Antibody Fv designs against a ketopantoate reductase C-terminal domain-containing protein

The starting design was an antibody Fv seated across the helices and neighbouring loops of a ketopantoate reductase C-terminal domain-containing protein from Actinomycetota. All structures and effects on binding were computed, not measured.

Target sequence: MDSAGFGGIDSMREEQLRLMNEEINEVIRRRGDRGAAELVPGVEAVMRRYGVPEPATEGLIQWIDKAIASAETTGAG

Starting design: VH: DVQLKQSGSSLVQPSQSLSVTCTVSGFSLTSYGVHWVRQSPGKGLEWLGVIWSGGSTVYNAAFISRLSITKDNSKSQVFFKMNSLQARDTAIYYCARDPSSLYFGSTLDYWGQGTSVTVSS VL: DIQVTQTPSSLSASLGGKVTITCKTSQDILINFAWYQHKPGKGPRLLIHYASDLHPGIPSRFSGSGSGRDYSFSISNLEPEDIATYYCLQTTFPLTFGGGTKLEIK

Folding the sequences together gives this model.
């Protein structure tokens, strides 16, 4: 099979998207002292495993920054 | 100005199909996803599915056997089709834009005006 | 699937007052959460995305926050235009809306 046809977004079901979201959130949770730029490769690796297109790096960094800020604001207070 | 304008049928006989067209302006379907959501009196808002910028679709599992979302990028149109309608499918159907190119972190930032659908004999 | 429980189902409040609506999720969904205003005859209007970010053009008297499985939304300085039904949304797929909160102003 070719890489474009197997495991790509065309064959995904809602459950696979939910699992991808969970893995991405776990990258955020396990971040330690790392910032958004340092987490991009980990998020991209998850996306590649699910066969989805990688986004522009700027958009991904912005989302990760917001996720970190929210997790720290709502964390173990 | 981002706009999503809906057309389609308003009265459907039981077991027939519903077709709704969402015509978009102010953005390209090659850069944005479009979701479909319905609102029924008994169940509130329900997500039905999405078509991504690349043309791939993901459907709510409860509807996957009777739902088809397609698009024509050159006409700026997204097509919603649902088969085998019954009384419980009476609802207002909406299309909504997803600015996320991420396939996660979805946001439905602009919505169509809604298409009211009544299923009766 | 992720369950979303929105409370209360209805509210009555005075002009100039403040209301708070909450949504609880069956699991931690980080920032995959949004709040919408819905008036009859129109499509829903995005107010808050990523749990706490005000959507451009939305007045600052609207606010949102979240903690693990608990998400809150508030409107301060209530105005007549705020009469609407409000919904929360979790976005980790399948997208799941709360049951809605109908706001009336007395």
């Amino acid at each position: 099979m070719d890489s474009a046809g197997f495991g790509g977004i065309d064959s995904m079901r809602e459950e696979q998207l939910r699992l991808m979201n969970e893995e991405i959130n776990e990258v955020i949770r396990r971040r330690g002292d790392r910032g958004a730029a340092e987490l991009v490769p980990g998020v991209e690796a998850v996306m590649r495993r699910y066969g989805v297109p990688e986004p522009a790096t700027e958009g991904l960094i912005q989302w990760i920054d917001k996720a970190i800020a929210s997790a720290e604001t709502t964390g173990a207070g | 100005d981002v706009q999503l304008k809906q057309s389609g049928s308003s009265l459907v006989q039981p077991s027939q199909s519903l077709s709704v067209t969402c015509t978009v302006s102010g953005f390209s379907l090659t850069s944005y996803g479009v979701h479909w959501v319905r609102q029924s009196p008994g169940k509130g808002l329900e997500w039905l599915g999405v078509i991504w910028s690349g043309g791939s679709t993901v459907y709510n599992a409860a509807f996957i056997s009777r739902l088809s979302i397609t698009k024509d990028n050159s006409k700026s149109q997204v097509f919603f089709k649902m088969n085998s309608l019954q009384a419980r499918d009476t609802a207002i159907y909406y299309c909504a834009r997803d600015p996320s190119s991420l396939y996660f972190g979805s946001t439905l930032d602009y919505w169509g005006q809604g298409t009211s659908v009544t299923v009766s004999s | 699937d992720i369950q979303v429980t929105q409370t209360p189902s209805s509210l009555s409040a005075s002009l100039g007052g403040k209301v708070t609506i909450t949504c609880k999720t069956s699991q931690d969904i980080l920032i995959n959460f949004a709040w919408y205003q819905h008036k009859p005859g129109k499509g829903p209007r995005l107010l808050i995305h990523y749990a706490s970010d005000l959507h451009p053009g939305i007045p600052s008297r609207f606010s949102g926050s979240g903690s693990g499985r608990d998400y809150s939304f508030s409107i301060s300085n209530l105005e007549p235009e705020d009469i609407a039904t409000y919904y929360c949304l979790q976005t980790t797929f399948p997208l799941t809306f709360g049951g809605g909160t109908k706001l009336e102003i007395k």

Binder residues carry H: for the heavy chain or L: for the light, and target residues have no prefix. Numbering is sequential along each chain.

In CDR-H3, H:Phe104 lay against Met20, Ile24, Met47 and Trp63, flanked by H:Leu102 and H:Tyr103. CDR-H2 met Ile9, Asp10, Glu14 and Leu17, while CDR-L3 followed the helix from Glu14 to Asn21. CDR-L1 and CDR-L2 covered Asn25, Ile28, Trp63 and Lys66, and made salt bridges to Arg29 and Lys66. Each design was made from and compared with the incumbent, the best design up to then.

Design 1. Replacing H:tyrosine 103 with leucine, L:tyrosine 50 with phenylalanine and L:proline 94 with leucine was expected to reduce affinity greatly. H:Tyr103 had rested on Ile9, Val52 and Pro53, L:Tyr50 on Trp63 and Lys66, and L:Pro94 on Glu14. The variant could not be placed reliably, and the costs of losing an aromatic ring, a hydroxyl and a proline could not be separated.

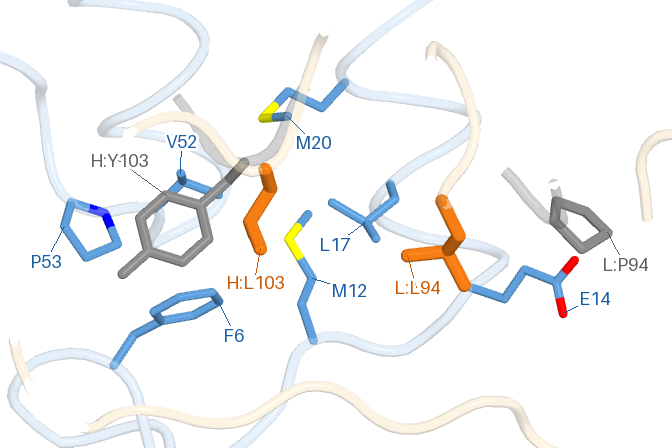
H:Tyr103 and L:Pro94 to leucine near Glu14, Val52 and Pro53, with old side chains gray, new ones orange and target residues blue. Each close-up shows one of several predicted models, with close polar atoms joined by dashes; a bond that most other predictions lack is treated as absent in the text.

Design 2. With H:serine 56 to lysine, L:glutamine 27 to arginine and L:phenylalanine 93 to aspartate, a steep reduction in affinity was expected. No dependable pose emerged. The serine had touched Ile9 and Asp10, the glutamine had grazed Arg18 and Glu22, and the phenylalanine had covered Leu17. Putting a charge against that leucine was one plausible cause.

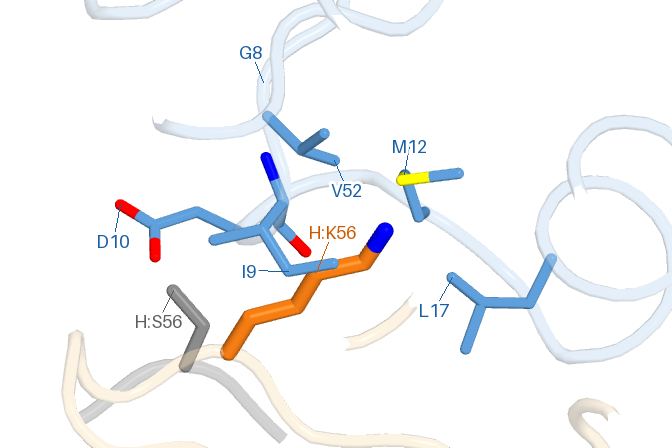
H:Ser56 to lysine, overlaid on the earlier pose near Ile9 and Asp10.

Design 3. Together, H:glycine 54 to asparagine, H:serine 56 to glycine and H:valine 58 to threonine were expected to enhance affinity, and this design became the incumbent. H:Thr58 kept valine's contacts with Glu14 and Leu17, and added packing on Met12 and a hydrogen bond to its backbone. H:Asn54 came just within reach of Pro53, and H:Gly56 only brushed Asp10. Threonine, which adds a hydroxyl within valine's branched shape, offered the clearest explanation but was not tested alone.

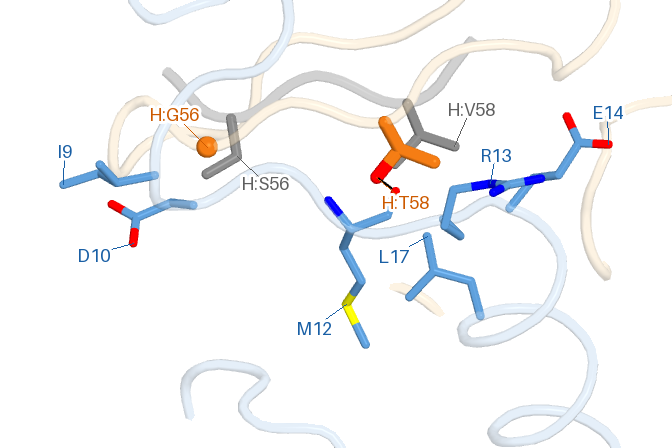
H:Val58 to threonine and H:Ser56 to glycine beside Asp10, Met12, Glu14 and Leu17.

Design 4. The replacement of L:leucine 30 by isoleucine was expected to leave affinity about the same, so it was not kept. The new isomer still met Asn25 and Ile28 and also reached Ala67, suggesting that either hydrophobic shape fitted. Elsewhere, L:Asn32 gained a hydrogen bond to Trp63 and L:Asp28 lost its salt bridge to Arg29.

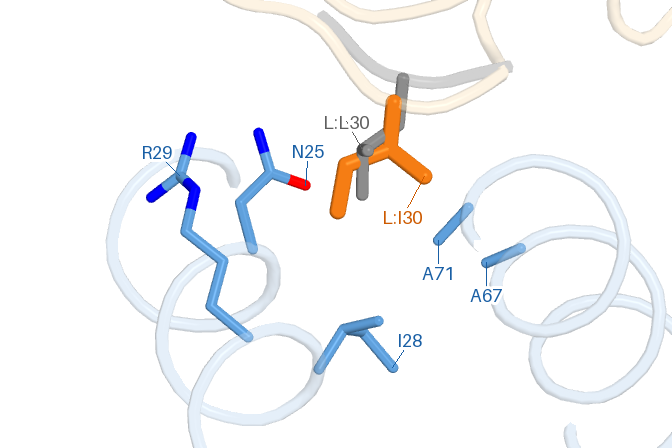
L:Leu30 to isoleucine among Asn25, Ile28 and Ala67.

Design 5. Changing L:proline 94 to glycine was expected to reduce affinity sharply. The proline had leaned on Glu14, and without it the binding position was uncertain. Proline restricts the backbone whereas glycine frees it, so the shape of CDR-L3 may have mattered more than that contact.

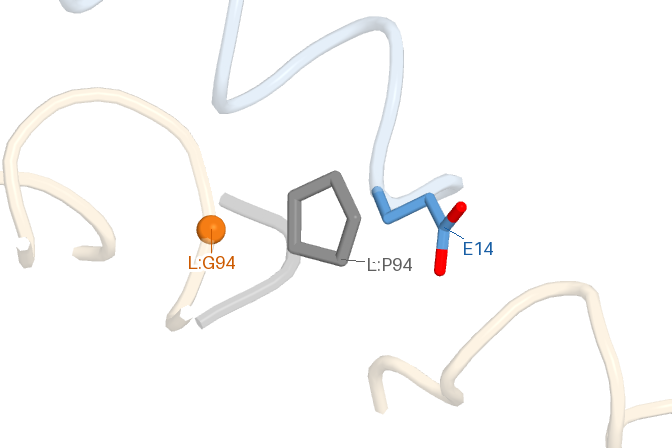
L:Pro94 to glycine, overlaid on the earlier pose next to Glu14.

Design 6. H:asparagine 54 to valine, H:tyrosine 103 to glycine and L:leucine 30 to glutamine brought a large expected reduction in affinity. No convincing complex formed. The asparagine had scarcely met Pro53, so likelier causes were removing the ring over Val52 and Pro53 or placing a polar group by Ile28.

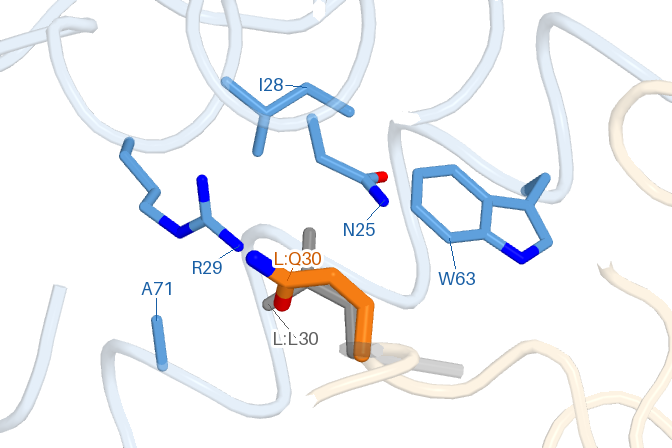
L:Leu30 to glutamine near Asn25, Ile28 and Arg29.

Design 7. L:proline 94 to asparagine was expected to reduce affinity severely. An amide could in principle have hydrogen bonded to Glu14, proline's former neighbour, but the pose was unresolved. Like the glycine result, this suggested a need for the proline ring.

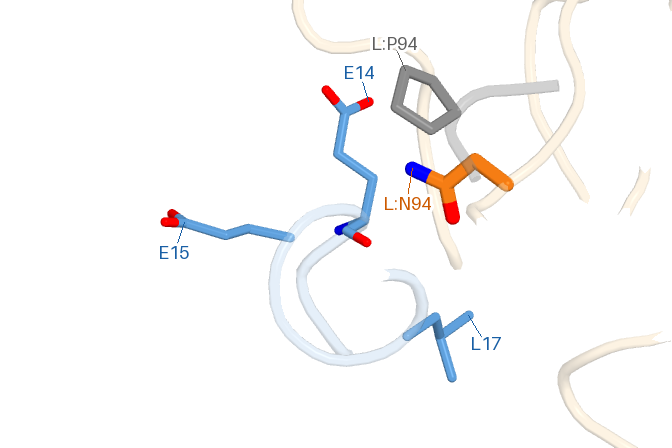
L:Pro94 to asparagine, overlaid on the earlier pose near Glu14 and Leu17.

Design 8. For L:aspartate 28 to alanine, affinity was expected to be much reduced. The aspartate had formed a salt bridge with Arg29, and the variant lacked a trustworthy pose. Design 4 had lost that bridge without apparent cost, so the contact alone did not explain the drop. An acidic or polar side chain may also have supported the loop.

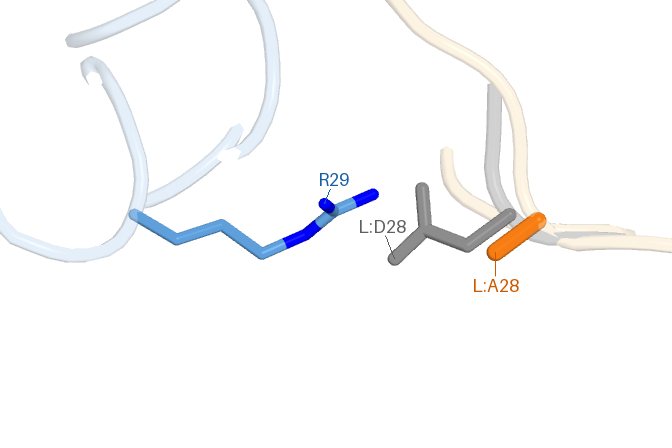
L:Asp28 to alanine, overlaid on the earlier pose opposite Arg29.

Design 9. Three replacements, H:glycine 56 to serine, H:threonine 58 to serine and L:isoleucine 31 to serine, were expected to reduce affinity greatly. The Fv's placement became doubtful. H:Gly56 had had little contact to lose, but H:Thr58 had packed against Met12, Glu14 and Leu17, and L:Ile31 against Trp63, Lys66 and Ala67. Serine probably offered too little nonpolar surface at one or both sites.

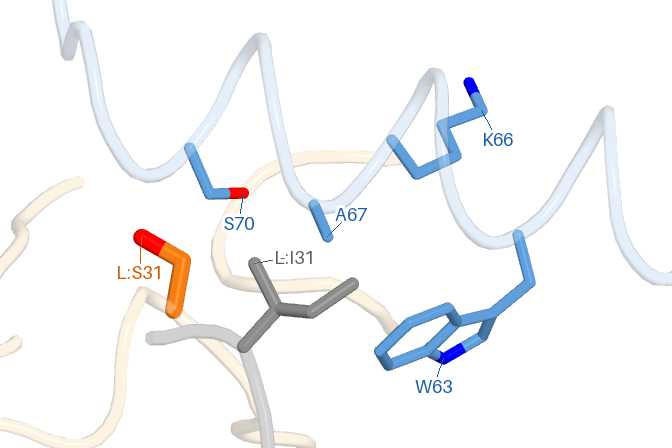
L:Ile31 to serine beside Trp63, Lys66 and Ala67.

Design 10. The combination of H:glycine 56 to serine, H:threonine 58 to valine and L:threonine 92 to alanine was expected to reduce affinity. H:Val58 kept the packing on Met12, Glu14 and Leu17 but could not hydrogen bond to the Met12 backbone. H:Ser56 found no lasting contact, and L:Ala92 still touched Asn21. This supported a role for the H:Thr58 hydroxyl without isolating it.

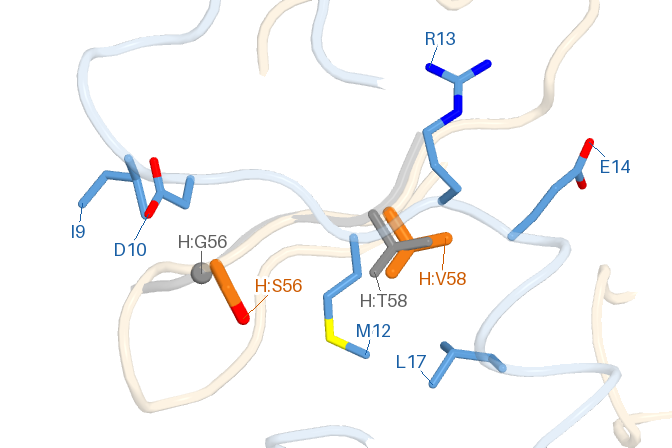
H:Thr58 to valine and H:Gly56 to serine near Asp10, Met12 and Leu17.

Design 11. L:isoleucine 29 to leucine was expected to enhance affinity and was carried into the new incumbent. Both side chains only skimmed Asn25, so direct contact did not explain the gain. L:Ile2 newly packed against Arg18, perhaps reflecting a small rearrangement within the light chain.

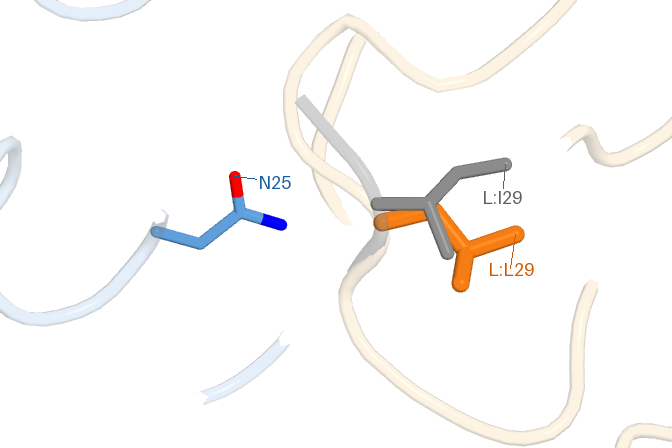
L:Ile29 to leucine near Asn25.

Design 12. After H:tyrosine 103 to glutamate, H:phenylalanine 104 to glycine and L:phenylalanine 93 to tyrosine, affinity was expected to be far lower. No credible pose remained. H:Phe104 had filled a hydrophobic pocket of Met20, Ile24, Val43, Met47, Leu60 and Trp63, which glycine would leave empty. A charge by Val52 and Pro53, or a hydroxyl added to the ring on Leu17, could also have contributed.

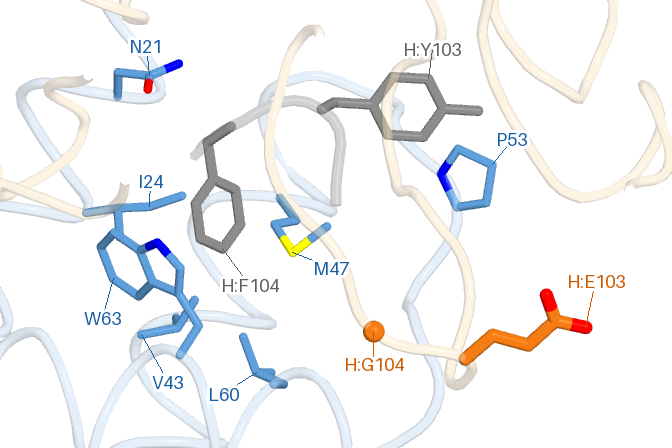
H:Phe104 to glycine and H:Tyr103 to glutamate, overlaid on the earlier pose near Ile24, Met47, Pro53 and Trp63.

Design 13. H:leucine 102 to glutamine, L:aspartate 28 to alanine and L:phenylalanine 93 to aspartate were expected to reduce affinity drastically. The binding mode was undetermined. Polar groups had replaced the hydrophobic cover of H:Leu102 on Pro55, Leu60 and Trp63, and of L:Phe93 on Glu14, Leu17 and Arg18. However, removing Arg29's partner had been very costly alone in design 8, so the other two could not be judged.

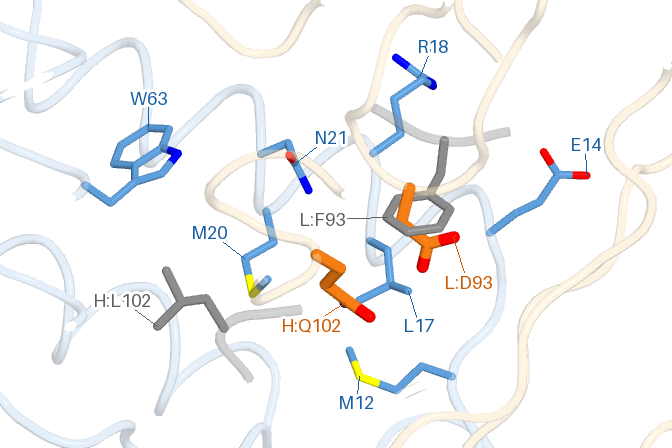
H:Leu102 to glutamine and L:Phe93 to aspartate, overlaid on the earlier pose near Glu14, Leu17 and Trp63.

Design 14. With H:glycine 56 to asparagine, L:phenylalanine 93 to alanine and L:proline 94 to arginine, a major reduction in affinity was expected. The Fv shifted. L:Arg94 formed a salt bridge with Glu14 and lay on Leu17, L:Ala93 left that helix for Ile9, and H:Asn56 grazed Phe6, Gly7 and Pro53. H:Thr57 and H:Thr58 lost their hydrogen bonds to Met12, and H:Trp52 lost Leu17. The new charge pair and fresh contacts with Ile9 and Asp10 apparently could not compensate.

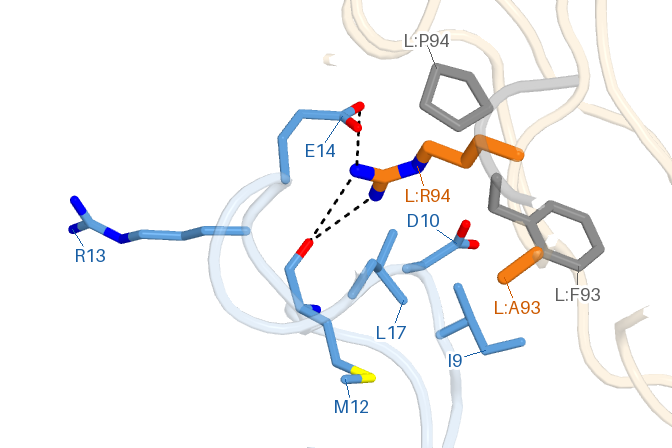
L:Pro94 to arginine and L:Phe93 to alanine near Ile9, Glu14 and Leu17, with the old binder overlaid on the new pose.

Design 15. L:aspartate 28 to glutamate, L:threonine 91 to asparagine and L:threonine 92 to isoleucine were expected to enhance affinity, and all were kept. L:Ile92 extended threonine's contact with Asn21 to Arg18, plausibly using the arginine's nonpolar stem, while L:Ile2 and L:Phe93 lost that residue. L:Asn91, like its predecessor, hardly touched Asn21. L:Glu28 remained acidic but gave up the salt bridge and only brushed Arg29. Nearby, L:Leu30 gained packing on Arg29 and L:Asn32 a hydrogen bond to Asn21. No single replacement could be credited.

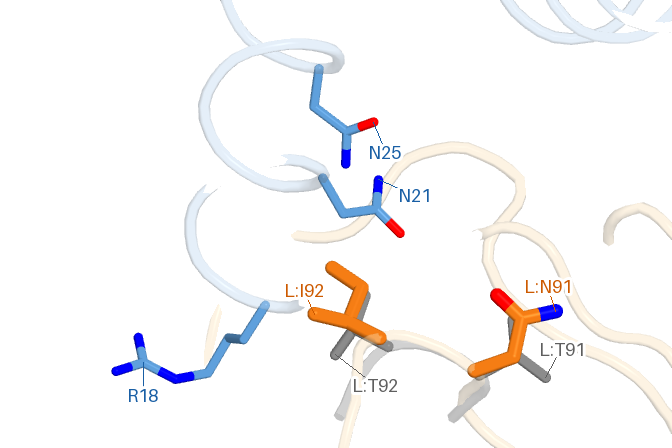
L:Thr92 to isoleucine and L:Thr91 to asparagine beside Arg18, Asn21 and Asn25.

Design 15 was the best overall, combining its replacements with those of designs 3 and 11. Its interface was modelled with confidence, and its affinity was expected to be greatly enhanced over the start.

Final design: VH: DVQLKQSGSSLVQPSQSLSVTCTVSGFSLTSYGVHWVRQSPGKGLEWLGVIWSNGGTTYNAAFISRLSITKDNSKSQVFFKMNSLQARDTAIYYCARDPSSLYFGSTLDYWGQGTSVTVSS VL: DIQVTQTPSSLSASLGGKVTITCKTSQELLINFAWYQHKPGKGPRLLIHYASDLHPGIPSRFSGSGSGRDYSFSISNLEPEDIATYYCLQNIFPLTFGGGTKLEIK

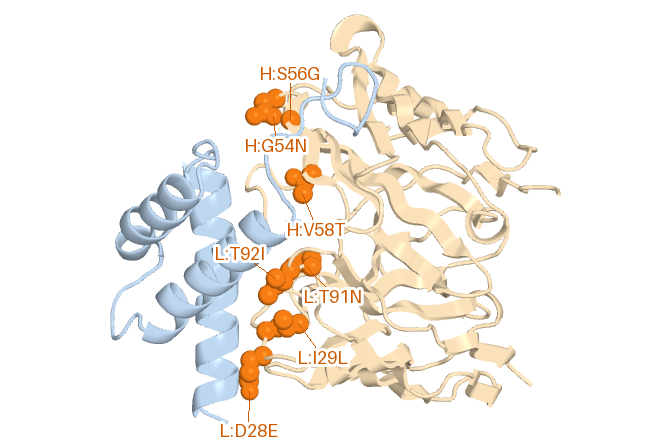
The final complex, with the target pale blue, the binder pale orange and side chains that differ from the start as orange spheres.

The predictions favored a hydrophobic core: H:Phe104 in the pocket of Met20, Ile24, Met47, Leu60 and Trp63, with H:Leu102 and L:Ile31 also on Trp63, H:Tyr103 over Val52 and Pro53, and L:Phe93 on Leu17. Designs that shrank these residues or made them polar fared much worse, though always with other replacements present.

Around that core, they favored threonine at H:58 for the Met12 backbone, leucine at L:29, leucine or isoleucine at L:30, and, less certainly, isoleucine at L:92. L:Tyr50 and L:Asp53 remained against Lys66. The clearest things to avoid were replacing L:Pro94 and putting alanine at L:28, where the favored designs kept an acidic side chain even without a salt bridge.